# A helical minibinder against the co-chaperonin GroES

The surface of GroES covered by this binder had two parts: a long loop carrying small polar and hydrophobic side chains, and a neighbouring patch of strands that included the end of the chain. The 94-residue binder laid its second helix across both, with its first helix beside the terminal strand and its fourth against the loop. All structures and outcomes were computed rather than measured, with each verdict drawn from the interface in a predicted complex.

Target sequence: MAKVNIKPLEDKILVQANEAETTTASGLVIPDTAKEKPQEGTVVAVGPGRWDDDGAKRIPLDVSEGDTVIYSKYGGTEIKYNGEEYLILSARDVLAVVSK

Starting binder: SEAEADALFRRMVRNFAKYVAGLNRRGSATDDEMFVIWMMLRHIVKNAGTPRQKRRARRAIRAARRNYRRYAKKDGLDPGWLPVFEALLAEVSQ

Folding the sequences together gives this model.
Amino acid sequence: MAKVNIKPLEDKILVQANEAETTTASGLVIPDTAKEKPQEGTVVAVGPGRWDDDGAKRIPLDVSEGDTVIYSKYGGTEIKYNGEEYLILSARDVLAVVSK
Amino acid sequence: SEAEADALFRRMVRNFAKYVAGLNRRGSATDDEMFVIWMMLRHIVKNAGTPRQKRRARRAIRAARRNYRRYAKKDGLDPGWLPVFEALLAEVSQ
């Protein structure tokens, strides 16, 4: 993954979408009835985390650069950087971490 | 390394189990969440290389199927998810 010079703030992460698979290995088409279709992406950058209630230390995010995450895109902000499309998300929009 | 790959595989399974446990605690499921389960299981199946990993993958798929069956009628889940879980089981079994 090429380095991207974008530093998310607080609990934000920078994600680049992966292609979604819509069939099983045997060719069975998976149901397409999801309303807010979750998407898969690779975490390119992570913020330092929000401060705790006392302002004494950062609460680190559960995701790291290189992780594969499943997320809801509706809270995110789309951006272009060097001809590539990315999404800035709050960590709360991450529905699951697949790991990589 | 083989050890690093196995550690990654175990994390995938752990993350999946946490996700399903959350649905069970809430007592419901949606087609969006079945889609998330599909996405997670696809990675687990693709990365299950050893016999032990394949056994763990099968357990994960069966847990998803059980979750689906628990909520399918109550929450109106798409009936097409059941064949998907069966297809994943077949894939893991070679």

Each variant was built on the running best and compared with it. All mutations were in the binder.

## The flanking helices and the centre of helix 2

The first variant combined P83Y and V84H in helix 4, where P83 had grazed target L28 and V84 had packed against target I30. It came out behind in the prediction. Y83 found no steady partner, H84 shifted to L28, and the binder lost contacts with target T24, A25 and T33. The larger rings may have unsettled the target's loop, although neither could be blamed alone.

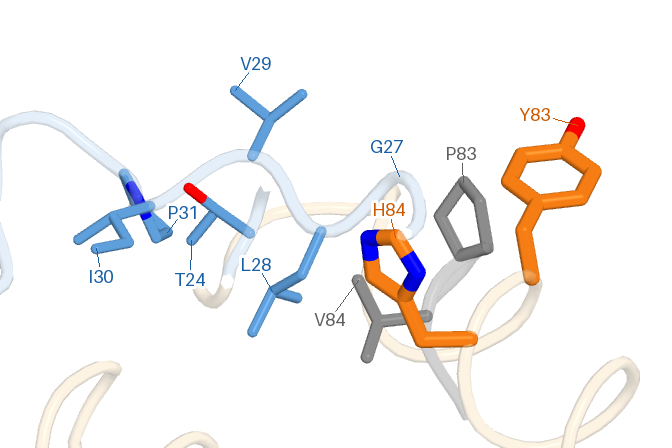
P83Y and V84H near target T24, L28 and I30, with old side chains in gray, new ones in orange and target residues in blue. Throughout, dashed lines are the polar contacts of just the one model drawn; only those that persist from model to model count as bonds in the text.

L8I altered a helix 1 leucine that rested on target S99 and K100. The prediction was about level with the running best. Isoleucine kept no steady contact, suggesting that this packing at the target's tail contributed little.

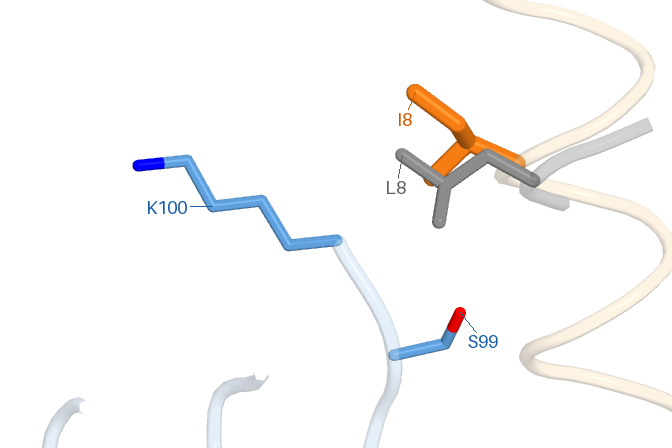
L8I beside target S99 and K100.

In helix 2, M39L replaced a methionine lying across target P38, Q39, E40 and I70. This variant also finished roughly even. Leucine retained only I70, so the longer reach of methionine appeared dispensable.

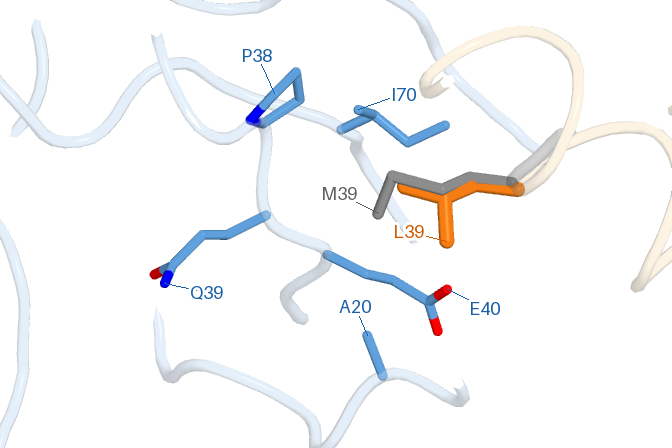
M39L with target P38, Q39, E40 and I70.

R11M removed a helix 1 arginine that only brushed target S99. The predicted result hardly moved. Methionine skimmed target V98 and K100, probably too lightly to benefit from its hydrophobicity.

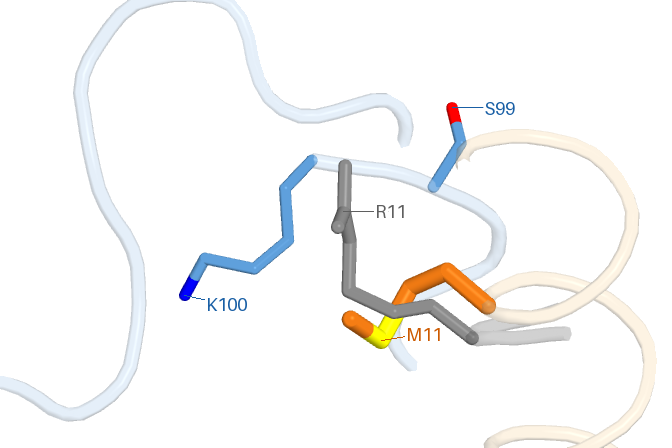
R11M near target S99 and K100.

R42Y exchanged a helix 2 arginine that packed against target E21 and formed salt bridges with both E21 and E40. The variant came out about level. Tyrosine still leaned on E21, but the salt bridges were gone, as was the one from binder K46 to E21. New contacts between binder W38 and E21 may have compensated.

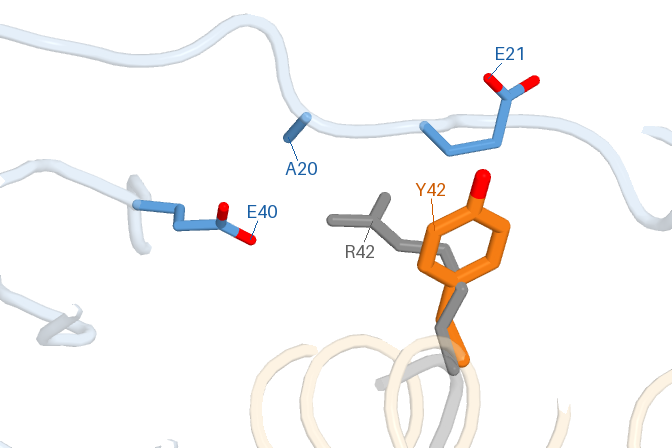
R42Y facing target E21 and E40.

P83R revisited the helix 4 proline at the fringe of target L28. The prediction showed no clear change. Arginine made equally little contact, as might be expected at the rim of an interface.

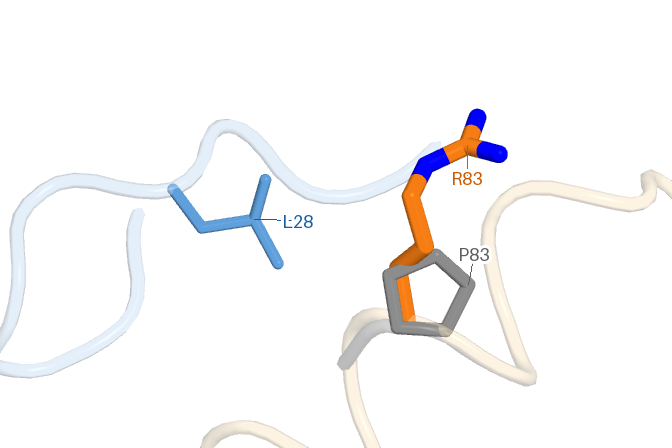
P83R next to target L28.

R42V put a short, branched side chain in place of the arginine bridging target E21 and E40. It came out neither ahead nor behind. Valine had no steady partner, and the binder's packing on target T24 and A25 lapsed. Together with R42Y, this implied that the arginine's salt bridges were not essential, perhaps because exposed charges are also well satisfied by water.

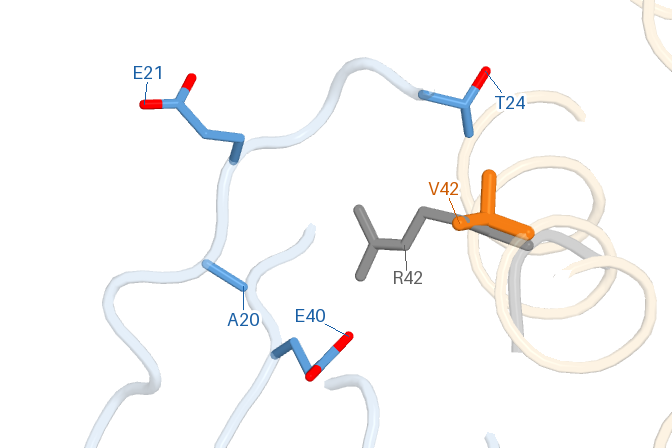
R42V with target E21, T24 and E40.

D78S and V84M were tested together. D78, in a binder loop, had packed on target P31 and hydrogen-bonded to T33, while V84 had touched target I30. The pair ran about even in the prediction. Serine kept P31 but lost the hydrogen bond, and methionine spread over target T24, L28, V29 and I30. A loss and a gain may have cancelled, or both may have been minor.

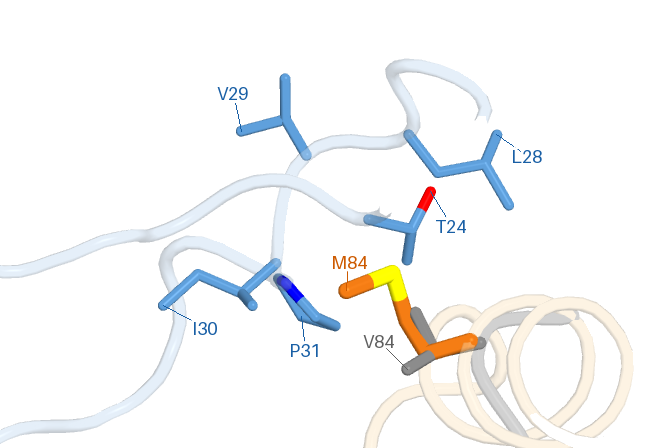
V84M among target T24, L28, V29 and I30.

## The strand patch and the adjoining loop

H43L replaced a helix 2 histidine that hydrogen-bonded to target E40 and packed against both E40 and V98. The variant fell behind in the prediction. It yielded no reliable pose, so its contacts could not be read. Leucine cannot hydrogen-bond to a carboxylate, which offered one plausible explanation.

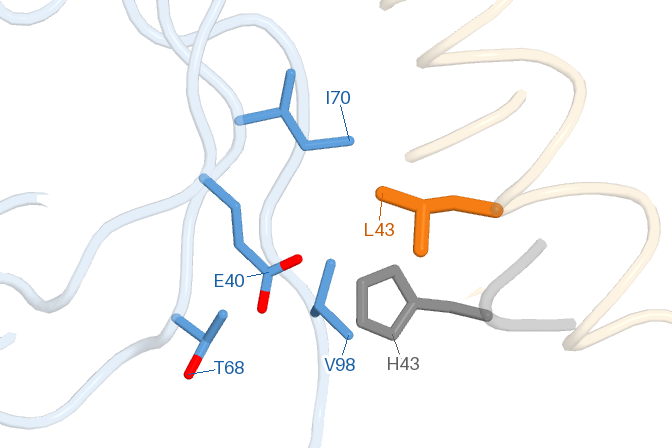
H43L near target E40, T68, I70 and V98.

A87L and E91M changed two helix 4 residues that sat on target T24 and A25, respectively. This pair came out behind. L87 reached target L28 as well as T24, but M91 had no steady contact, and binder W38 lost target T23 and T24. Crowding at position 87 or removal of the glutamate could each have been responsible.

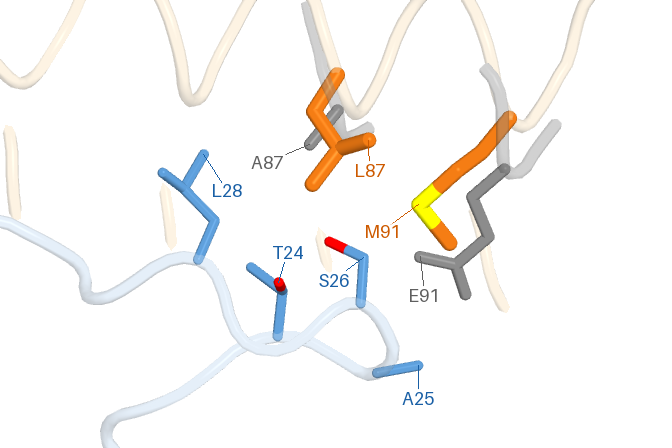
A87L and E91M beside target T24, A25 and L28.

M39A trimmed away most of the methionine spanning target P38, Q39, E40 and I70. The predicted outcome was essentially unchanged. Alanine still touched I70, and neighbouring binder M40 picked up target V98. As with leucine, a smaller nonpolar residue seemed sufficient here.

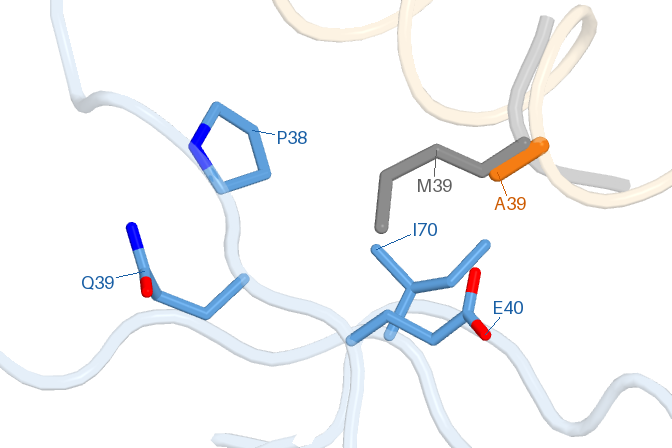
M39A opposite target P38, Q39, E40 and I70.

M40L altered the next residue of helix 2, a methionine whose only packing partner was target A96. It came out ahead in the prediction and became the running best. Leucine contacted target I70, A96 and V98, a hydrophobic patch on the strands. Its branched end probably filled that patch better than the slender, more flexible methionine had.

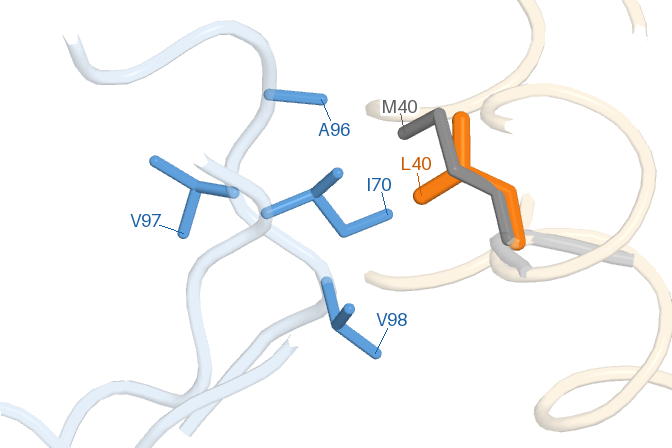
M40L against target I70, A96 and V98.

F35H, made with M40L in place, changed a helix 2 phenylalanine that had packed on target I30 and P38. The prediction put this variant ahead, and it was carried forward. Histidine kept P38 and gave up I30, which binder W81 now contacted. The smaller, more polar ring may have let the loop settle differently, but the contacts did not clearly explain the gain.

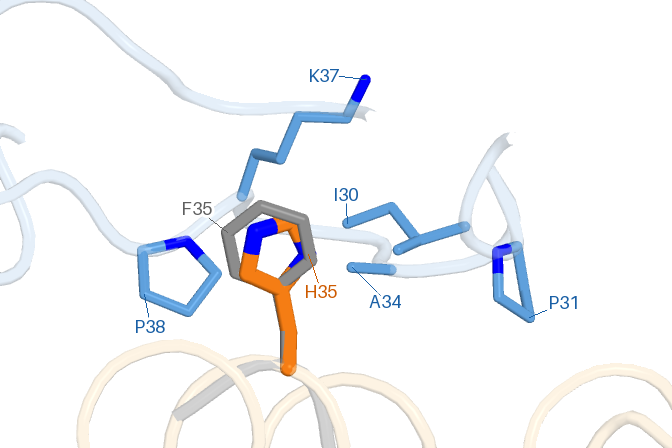
F35H with target I30, P31 and P38.

D32S was then paired with L40V, both in helix 2. D32 had packed on target A34 and hydrogen-bonded to the backbone of target K35 and E36, while L40 had covered target I70, A96 and V98. The combination came out behind. Serine kept only the E36 bond, and valine reached only I70. In helix 1, N15 lost its hydrogen bonds to the backbone of target V97 and V98, and Y19 left target A96. Valine was plausibly too short for the patch, although the serine could also have contributed.

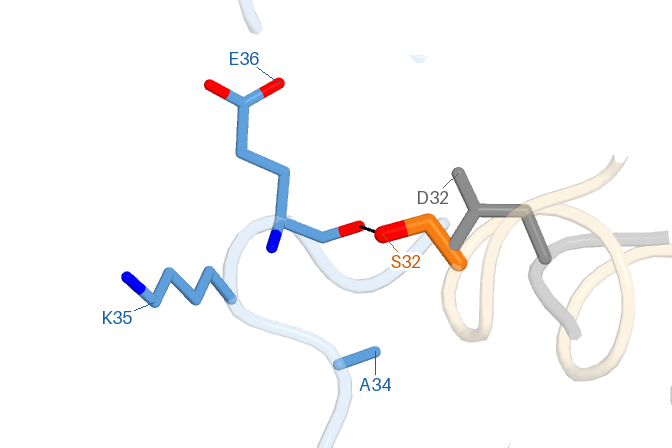
D32S beside target A34, K35 and E36.

H43R substituted arginine for the histidine that hydrogen-bonded to target E40 and packed on V98. This variant came out far behind in the prediction. Arginine nevertheless formed a salt bridge with E40 and retained V98, so the contacts alone did not account for the drop. Given the leucine result, the site seemed to require histidine's compact shape as well as its hydrogen bond.

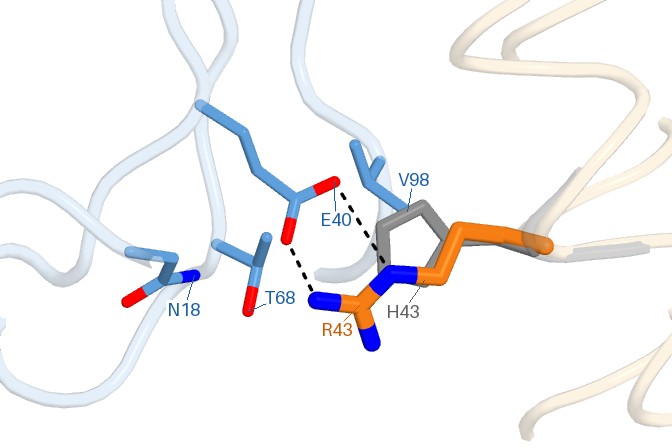
H43R facing target E40, T68 and V98.

## The target's loop and its border with the strands

E91A shortened the helix 4 glutamate that rested on target A25. It finished behind the running best. Alanine made no steady contact, and farther away the binder lost N15's hydrogen bond to target V98 and K46's salt bridge to target E21. Both variants that replaced E91 had lost the A25 contact and fallen behind, suggesting that glutamate helped to seat this end of the loop.

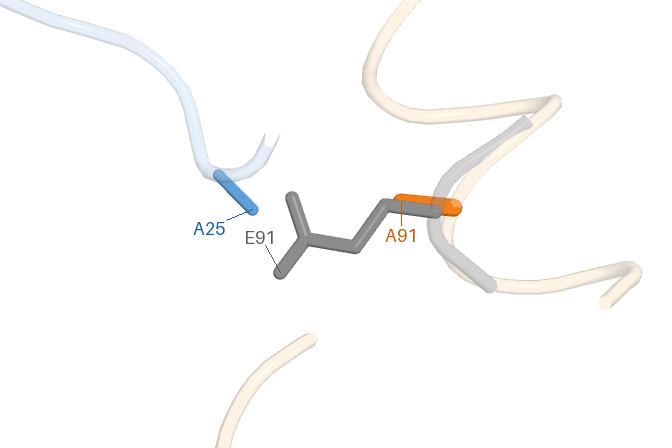
E91A near target A25.

V84Q placed an amide where valine had packed against target I30. The prediction left it behind. Glutamine kept I30 and added a hydrogen bond to the backbone of target V29, but binder A87 lost target T24. Methionine had been tolerated here whereas histidine had appeared in a variant that fell behind, both alongside second mutations. The pattern tentatively pointed to a preference for nonpolar side chains against the loop.

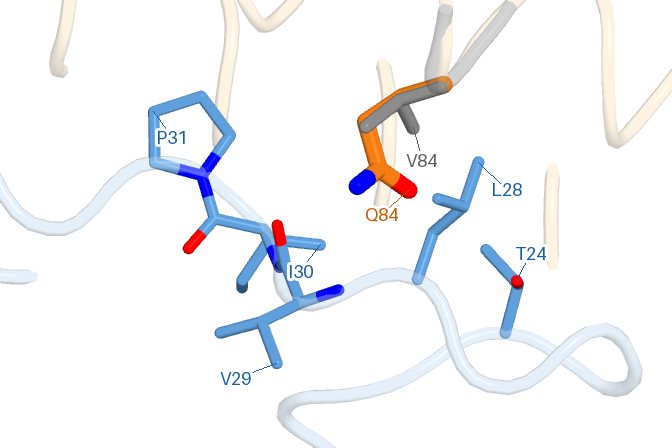
V84Q with target T24, V29 and I30.

L8R and D32Q were introduced together. L8 had packed on target S99, and D32 had contacted target A34 and the backbone of K35 and E36. The variant came out ahead in the prediction and became the running best. R8 only skimmed target S99 and K100, while Q32 kept the E36 hydrogen bond and gained packing on target P38. Binder H35 also regained target I30. Glutamine's longer reach and the removal of a negative charge near target E36 could have helped, but neither mutation was tested alone.

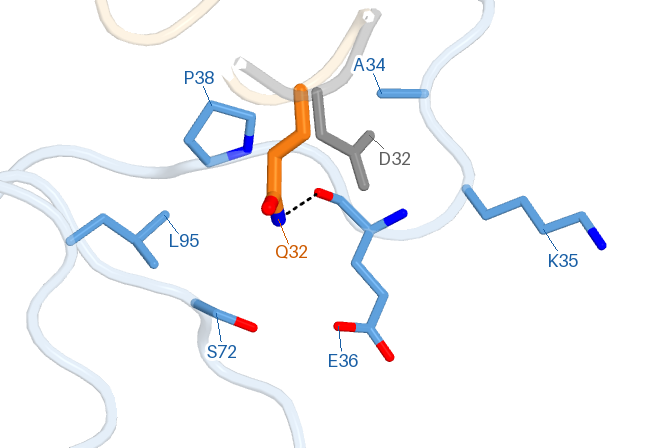
D32Q with target A34, K35, E36 and P38.

V36A reduced a helix 2 valine that nestled among target P38, I70 and L95. It came out behind. Alanine was left in only faint contact with these residues, probably leaving a hydrophobic hollow underfilled. New packing by binder Y19 on target L95 did not make up the difference.

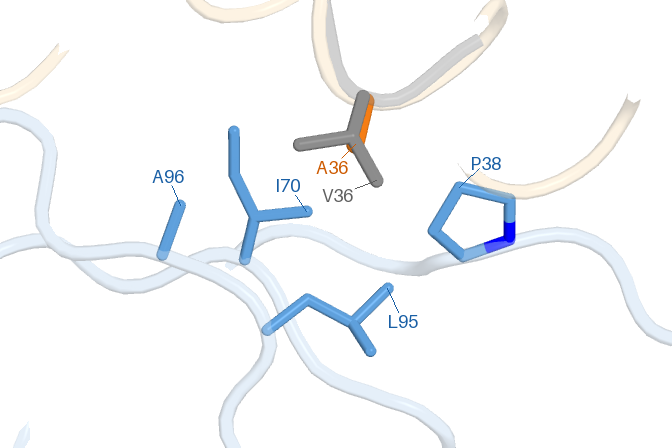
V36A opposite target P38, I70 and L95.

## The complete interface

The best design overall carried L8R, D32Q, F35H and M40L. It came out far ahead of the starting binder in the prediction, and its interface was modelled with confidence.

Final binder: SEAEADARFRRMVRNFAKYVAGLNRRGSATDQEMHVIWMLLRHIVKNAGTPRQKRRARRAIRAARRNYRRYAKKDGLDPGWLPVFEALLAEVSQ

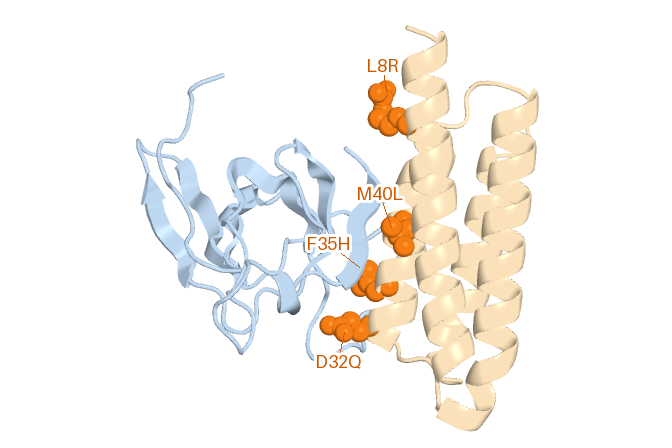
The whole final complex, with GroES in pale blue, the binder in pale orange and side chains that differ from the start as orange spheres.

The predictions favored a helix 2 fitted closely to the strand patch. That meant valine at binder position 36 against target P38, I70 and L95, leucine at 40 against target I70, A96 and V98, and histidine at 43 hydrogen-bonded to target E40. Histidine was preferred to phenylalanine at 35, and glutamine at 32 was favored in combination with arginine at 8.

Along the target's loop, the predictions supported glutamate at binder position 91 and, more tentatively, a nonpolar residue at 84. Binder N15 held the backbone of the terminal strand, while W38 and W81 packed on the loop, although none of these was mutated. Positions 8, 11, 39, 42 and 83 tolerated the single substitutions tried.

The changes to avoid, according to the predictions, were shrinking binder position 36 or probably 40, putting polar side chains at 84, removing E91 and, above all, replacing H43, even with an arginine able to form a salt bridge.